Mutations in a nanobody directed at a DUF5615 family PIN-like protein

The target was a DUF5615 family PIN-like protein from Saprospirales, possibly a single domain of it: MTTLHFLADESVDYRIVKHIRALGFGVYSVLEEHAGSTDDVVLALANKSNTILITEDKDFGELIFRLKKTGRGIILLRFSGLTIDIKRQLIDRCLASFGSDLDGKFVVISKDKMRIKAL

The starting binder was a nanobody (VHH): QVQLQESGGGLVQAGGSLRLSCAASGHTSSLKVMGWFRQAPGKEREFVGAIILRGGLTSYADSVKDRFTISRDNAKNTVYLEMNNLKPEDTAVYYCAASLEVVLRSDLERAADYWGQGTQVTVSS

Co-folded model of the target and the binder:
Amino acid sequence: MTTLHFLADESVDYRIVKHIRALGFGVYSVLEEHAGSTDDVVLALANKSNTILITEDKDFGELIFRLKKTGRGIILLRFSGLTIDIKRQLIDRCLASFGSDLDGKFVVISKDKMRIKAL
Amino acid sequence: QVQLQESGGGLVQAGGSLRLSCAASGHTSSLKVMGWFRQAPGKEREFVGAIILRGGLTSYADSVKDRFTISRDNAKNTVYLEMNNLKPEDTAVYYCAASLEVVLRSDLERAADYWGQGTQVTVSS
Repeated sequence: MTTLHFLADESVDYRIVKHIRALGFGVYSVLEEHAGSTDDVVLALANKSNTILITEDKDFGELIFRLKKTGRGIILLRFSGLTIDIKRQLIDRCLASFGSDLDGKFVVISKDKMRIKAL
Repeated sequence: QVQLQESGGGLVQAGGSLRLSCAASGHTSSLKVMGWFRQAPGKEREFVGAIILRGGLTSYADSVKDRFTISRDNAKNTVYLEMNNLKPEDTAVYYCAASLEVVLRSDLERAADYWGQGTQVTVSS
């Protein structure tokens, strides 16, 4: 049985990490465990832990996708200027819409759109 | 250790509404997800919708989105399926399912630890 596990880098609003955990999912927080990690270390952690990487860093997320360097997938958050309530709603919609289809995908979530591509 | 009992099925005309209930009894505090599946004659059982009990996150099959709503009565360990604007294609036996693990959408079918007996919904044209 494949269970979704996530890794959130330091760019992710920590209140989002708490929200996903409150739903019952495992989230490895770079802020909690490896504060100050470089992008290469974050990628290595995500691959070693077999987690879906969550990041708000557009350049990092798109580079990893283009170079095919992630094992389980990427969720890129485009949440600039959004309130925490809206951020939580967008996370909820992503999980409810895609579920286990998130595994092995590059997902971009913004205010108006959610896009999903195979890796 | 957990028993699920569906109720509320019946005959309804197209465009009508029904509310199904799934009452959980026994050791219900360990349940993480509850949801609904349906099976029409000659077809495979299909996902209808589910709710993560702790956070209240709901999800639905595309075919029922915007017409069906799942809710929970926390005091009664009961999950509801409110079905509006019913169509003949909604005719099926509806099953309640529950899981001890957090799963999303149709993964509930594989992960379900408990199933109800089913309740018939028939939508006449």

All structures and binding outcomes described here were computed, and none came from an assay. Residues were numbered sequentially along each chain, without an antibody numbering scheme.

The site comprised two main stretches of the target, R21 to F25 and D92 to S100, each largely helical with adjoining loop residues. In the binder's CDR2, I52 rested on target F25, R54 hydrogen-bonded to the backbone of target A22, L57 lay against target L23 and D92, and S59 met target A96. In CDR3, V102 covered target G24 and F25, and L104 contacted target F25, L95 and G99. Binder R105 hydrogen-bonded to the backbone of target A96, and binder D107 to target S100. Each variant was built from and compared with the reference, the best design up to that point.

1. The starting design was mutated from S to I at position 59, V to L at position 102 and A to L at position 111. S59 had touched target A96, V102 had covered target G24 and F25, and A111 had grazed target M1. In the model, the set seemed strongly unfavorable to binding. No reliable complex emerged, so crowding by the larger side chains was only a possible explanation. The starting design remained the reference.

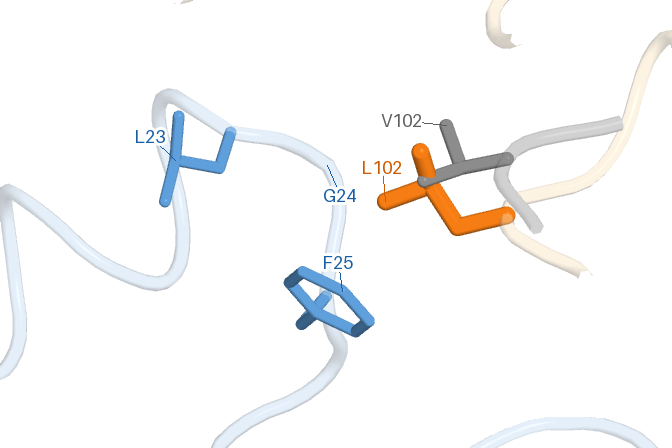
V to L at position 102 is shown beside target L23, G24 and F25, with the old side chain in gray, the new one in orange and target residues in blue. Each close-up shows one of several predicted models, with close polar atoms joined by dashes; some don't hold up in repeat predictions, and the text doesn't count them.

2. This variant combined S to F at position 29 in CDR1, I to L at position 52 and R to K at position 110 in CDR3. Only binder I52 had made a steady contact, with target F25. The combination was predicted to help binding and became the reference. L52 reached target L23 as well as F25, K110 brushed target M1, and F29 made no lasting contact, while binder R54 lost its hold on target A22. Leucine may have fitted the nonpolar patch better than isoleucine, although its contribution was not isolated.

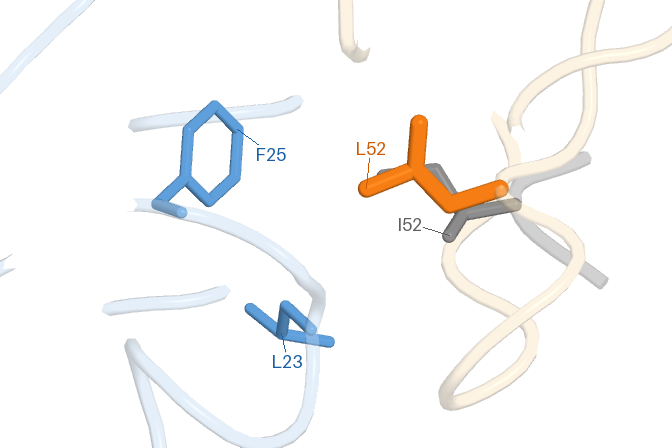
I to L at position 52 is shown with target L23 and F25.

3. CDR3 received S to A at position 99, L to F at position 104 and S to R at position 106. L104 had lain against target F25, L95 and G99, whereas neither serine had engaged the target steadily. Per the calculation, these mutations appeared to compromise binding, and they were dropped. The binder could not be placed with confidence, which left the cause open.

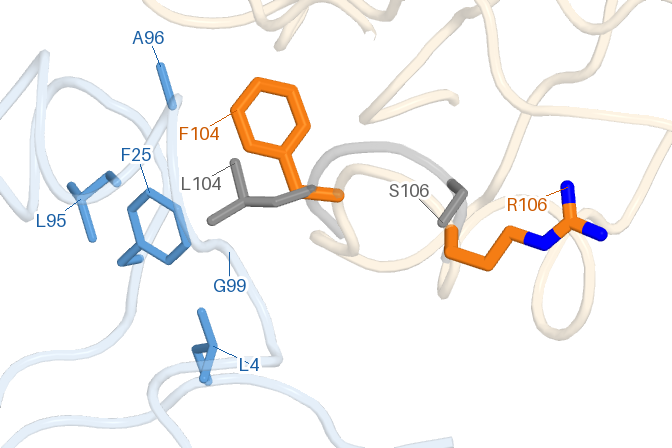
L to F at position 104 and S to R at position 106 are shown with target L4, F25, L95, A96 and G99.

4. The mutations were S to R at position 59, V to A at position 102 and L to D at position 104. Between them, the old residues had contacted target G24, F25, L95, A96 and G99. Placed in the reference, the set seemed highly unfavorable to predicted binding and was not kept. No dependable pose was found. Shrinking one nonpolar side chain and putting a charge in place of another plausibly removed hydrophobic cover from target F25.

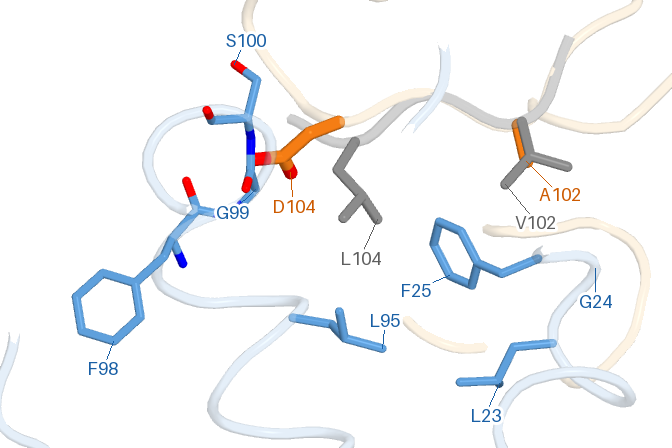
L to D at position 104 and V to A at position 102 are overlaid on the reference pose, near target G24, F25, L95 and G99.

5. L to F at position 104 was made alone, replacing the leucine that met target F25, L95 and G99. It seemed to hurt modelled binding, and leucine was retained. The pose was uncertain, but the rigid ring may have been hard to accommodate in the loop as it then stood.

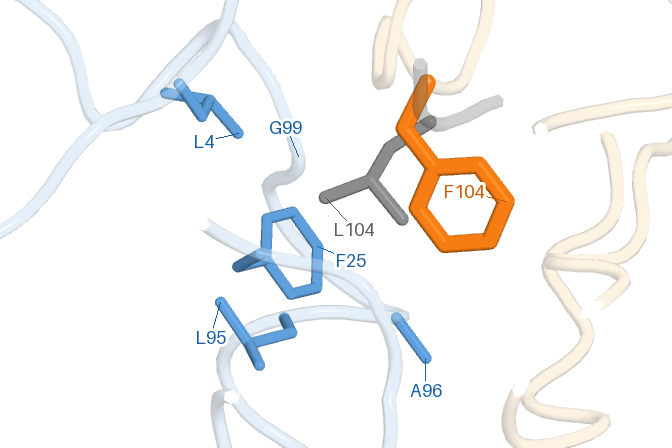
L to F at position 104 is shown with target L4, F25, L95, A96 and G99.

6. R to L at position 105 replaced the residue that hydrogen-bonded to the backbone of target A96. Per the prediction, it appeared to compromise binding severely and was discarded. No trustworthy complex resulted. A leucine side chain cannot donate a hydrogen bond, which suggested that a polar link to this part of the target helix mattered.

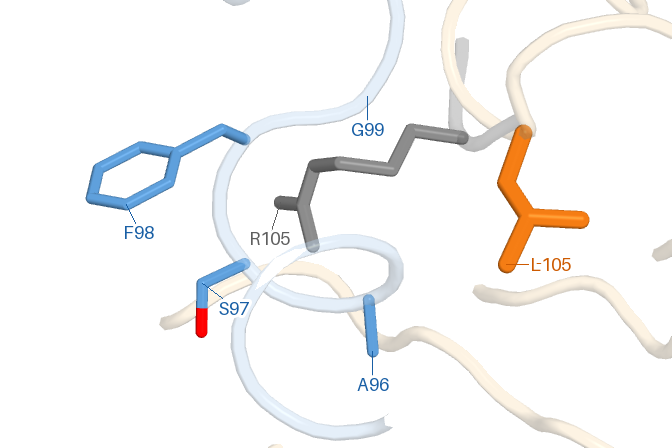
R to L at position 105 is overlaid on the reference pose, with target A96, S97, F98 and G99.

7. This variant carried G to Y at position 55, R to G at position 105 and D to S at position 107. G55 had skimmed target L23, while R105 and D107 had hydrogen-bonded to target A96 and S100, respectively. The set seemed very unfavorable to computed binding, and the reference stood. The binding geometry was unresolved. Both polar links may have been lost, though the bulky tyrosine could also have contributed.

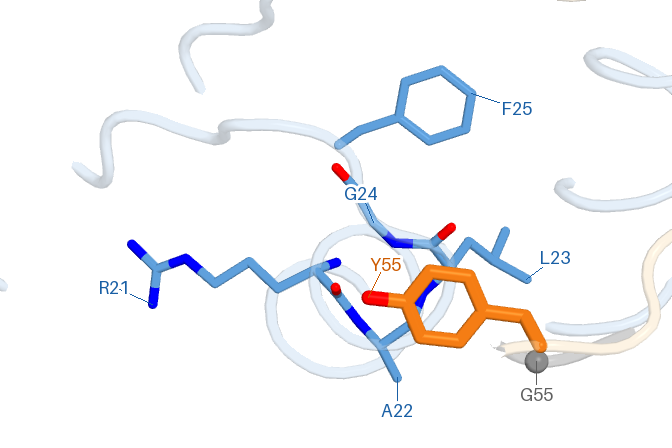
G to Y at position 55 is overlaid on the reference pose, with target R21 to F25.

8. L to G at position 57, T to I at position 58 and L to V at position 104 were introduced together. L57 had spanned target L23, D92 and A96, T58 had grazed target A96, and L104 had met target F25, L95 and G99. The mutations were predicted to hurt binding greatly and were dropped. The model settled on no clear pose. Shortening both leucines probably removed nonpolar contact from both loops.

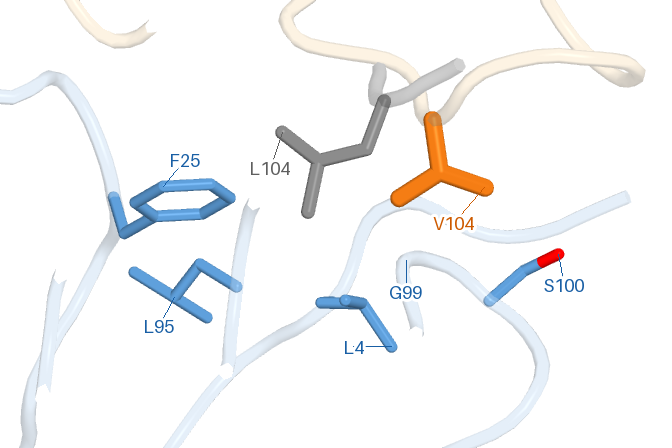
L to V at position 104 is overlaid on the reference pose, with target L4, F25, L95, G99 and S100.

9. CDR3 received L to F at position 104, R to P at position 105 and S to R at position 106. L104 had contacted target F25, L95 and G99, R105 had bonded to the backbone of target A96, and S106 had had no steady partner. Per the calculation, the set appeared to boost binding greatly, and it became the reference. F104 kept the leucine's contacts and added target F6, S100 and L102. P105 made no steady contact, but R106 hydrogen-bonded to the backbones of target A96 and S97. Binder S59 gained a hydrogen bond to the backbone of target A96, and V102 touched target H5 and bonded to it through its own backbone. Because F104 had fared worse in variant 5, and alongside R106 and A99 in variant 3, proline may have reshaped the loop so that the ring fitted and R106 took over the role of R105.

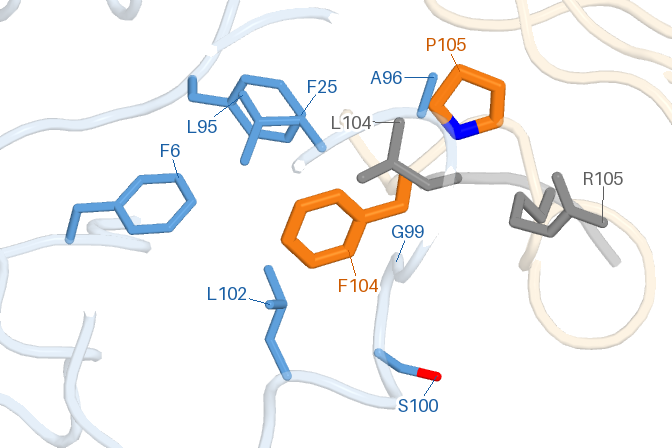
L to F at position 104 and R to P at position 105 are shown with target F6, F25, L95, A96, G99, S100 and L102.

10. F to W at position 104 replaced the ring lying among target F6, F25, L95, G99, S100 and L102. In the reference, it seemed strongly unfavorable to predicted binding, so phenylalanine stayed. No reliable pose was obtained, and the indole was probably too large for the space.

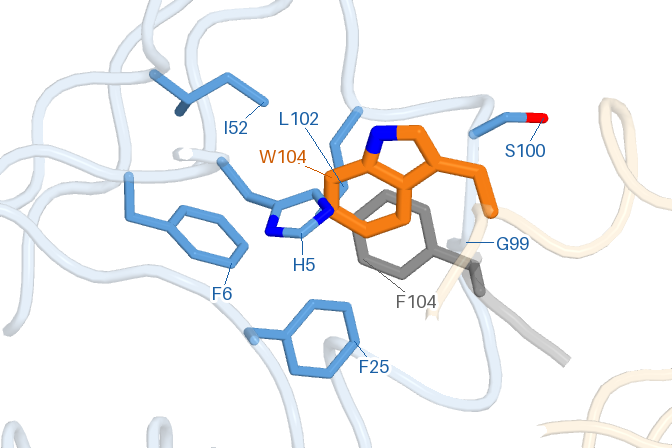
F to W at position 104 is shown with target H5, F6, F25, I52, G99, S100 and L102.

11. The mutations were R to F at position 54, F to V at position 104 and D to Y at position 107. R54 had lightly touched target R21 to G24, F104 had filled the space by target F6 and F25, and D107 had hydrogen-bonded to target S100, including its backbone. The set seemed to hurt modelled binding badly and was not kept. The binder's placement was uncertain. Loss of either the ring at 104 or the carboxylate at 107 could have accounted for the decline.

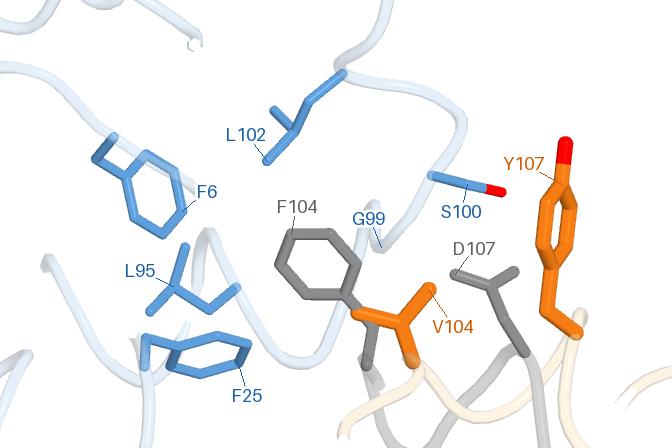
F to V at position 104 and D to Y at position 107 are overlaid on the reference pose, with target F6, F25, L95, G99, S100 and L102.

12. E to Q at position 101 altered a CDR3 residue with no steady target contact. Per the prediction, it appeared to boost binding, and the variant became the reference. Q101 also lacked a steady partner. Binder F104, however, exchanged target L95, S100 and L102 for target I52 and F98, and R106 settled against target S97. The contacts did not directly explain the gain, though removing a negative charge may have altered the loop's conformation or electrostatics.

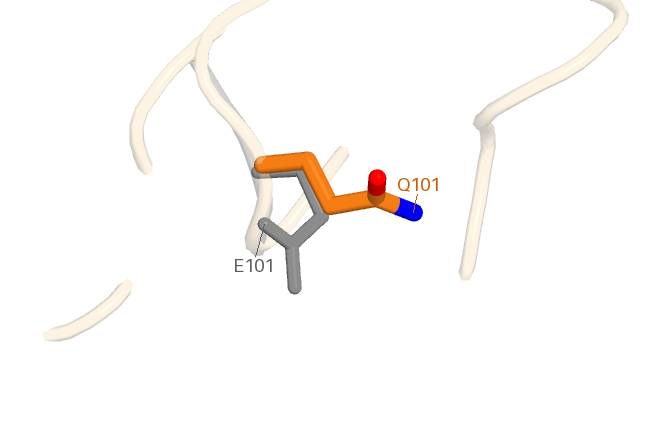
E to Q at position 101 is shown, with no target residue near enough to draw.

13. This variant combined R to L at position 54, S to T at position 59 and D to R at position 107. R54 had rested on target G24, S59 had bonded to the backbone of target A96, and D107 had touched target G99 and bonded to target S100. The set seemed highly unfavorable to computed binding and was discarded. No convincing complex formed. A long cationic side chain at 107 was unlikely to reproduce the aspartate's hydrogen bonds.

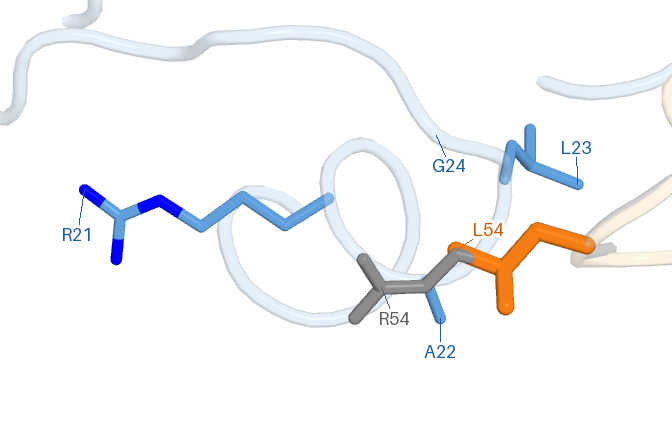
R to L at position 54 is shown with target R21, A22, L23 and G24.

14. CDR2 received L to R at position 52, L to F at position 57 and T to I at position 58. L52 had covered target L23 and F25, L57 had met target L23, D92, L95 and A96, and T58 had grazed target A96. The mutations were predicted to hurt binding greatly, and the reference stood. R52 bonded to the backbone of target G24 and kept contact with F25 but left L23. F57 added target F25, and I58 remained marginal. In CDR3, V102 lost target G24, F104 traded target I52 and F98 for H5 and L95, and R106 gained a bond to the backbone of target S97. The new contacts may have been outweighed by a charge beside the nonpolar patch or by the shift at F104.

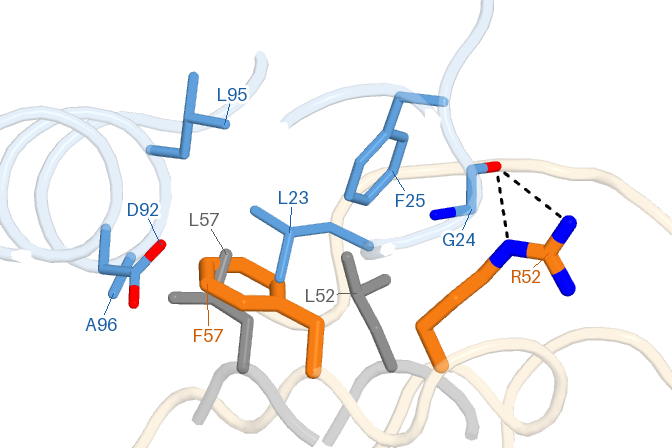
L to F at position 57 and L to R at position 52 are shown with target L23, G24, F25, D92, L95 and A96.

15. S to T at position 59 was made alone, at the serine that touched target A96 and bonded to its backbone. Per the calculation, it appeared to compromise binding, and serine was retained. Threonine kept both interactions, so the contacts did not explain the loss. Its extra methyl group may have fitted poorly against the helix.

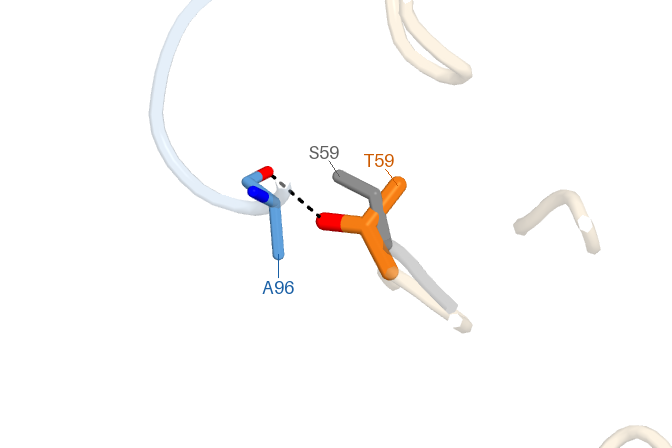
S to T at position 59 is shown with target A96.

16. The mutations were S to M at position 59, F to M at position 104 and R to Q at position 106. S59 and R106 had both bonded to the backbone of target A96, and F104 had contacted target F6, F25, I52, F98 and G99. The set seemed very unfavorable to predicted binding and was dropped. With no dependable pose, the loss of the hydroxyl, the ring and the guanidinium group all remained possible causes.

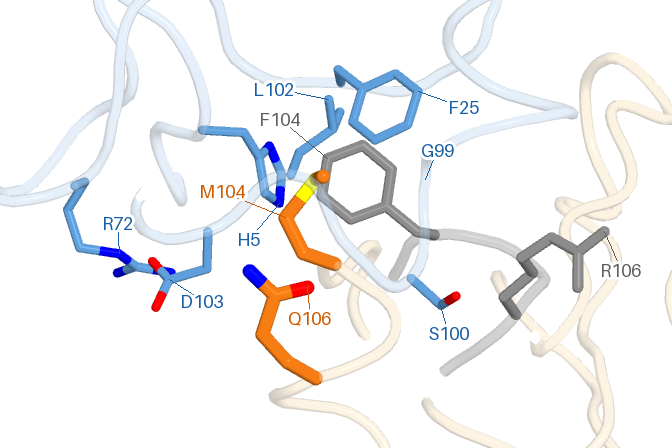
F to M at position 104 and R to Q at position 106 are shown with target residues including H5, F25, G99, S100 and L102.

17. L to A at position 57, S to P at position 59 and D to V at position 107 were made together. L57 had spanned target L23, D92, L95 and A96, while S59 and D107 had bonded to target A96 and S100, respectively. The set seemed to hurt modelled binding severely and was not kept. The binder could not be positioned reliably, plausibly because a nonpolar contact and two polar side chains were removed at once.

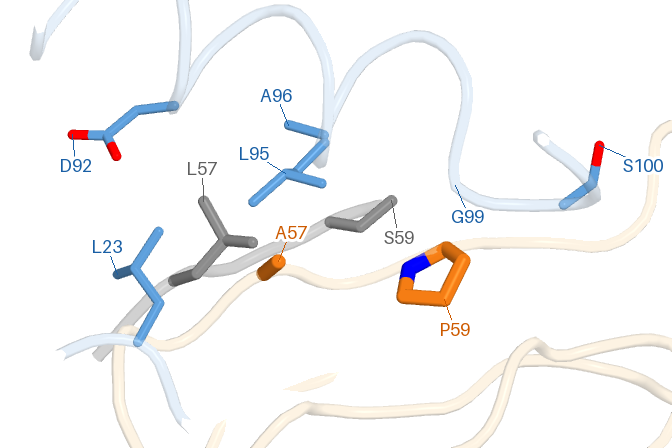
L to A at position 57 and S to P at position 59 are shown with target L23, D92, L95, A96, G99 and S100.

The best design was variant 12, which was predicted to bind far better than the start. It carried the new residues F29, L52, Q101, F104, P105, R106 and K110. Its interface was modelled with confidence and included a hydrogen bond from binder K110 to target S100.

Its sequence was: QVQLQESGGGLVQAGGSLRLSCAASGHTFSLKVMGWFRQAPGKEREFVGAILLRGGLTSYADSVKDRFTISRDNAKNTVYLEMNNLKPEDTAVYYCAASLQVVFPRDLEKAADYWGQGTQVTVSS

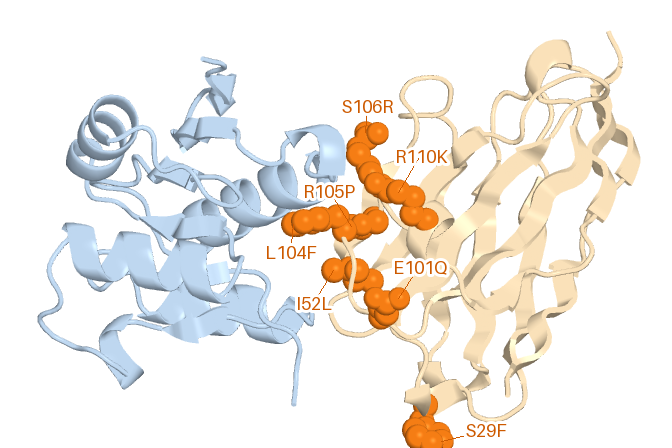
The final complex is shown with the target in pale blue, the binder in pale orange and the side chains that differ from the start as orange spheres.

Overall, the predictions favored a nonpolar center over target L23 and F25, formed by binder L52, L57, V102 and F104. Phenylalanine at 104 reached toward target F6, I52 and F98, but was favored only in the loop containing P105 and R106. Beside this center, the predictions favored hydrogen bonds to the backbone of target A96, from a small serine at 59 and a CDR3 arginine (106 in the best design), and to target S100 from aspartate at 107. Glutamine was preferred to glutamate at binder position 101, despite making no steady contact.

Single mutations argued against tryptophan at 104, threonine at 59 and leucine in place of R105 when no neighboring arginine could take over. Less directly, because the mutations came in groups, the predictions also disfavored charge at 52 or 104, smaller side chains at 57, 102 or 104, and each replacement tried for D107.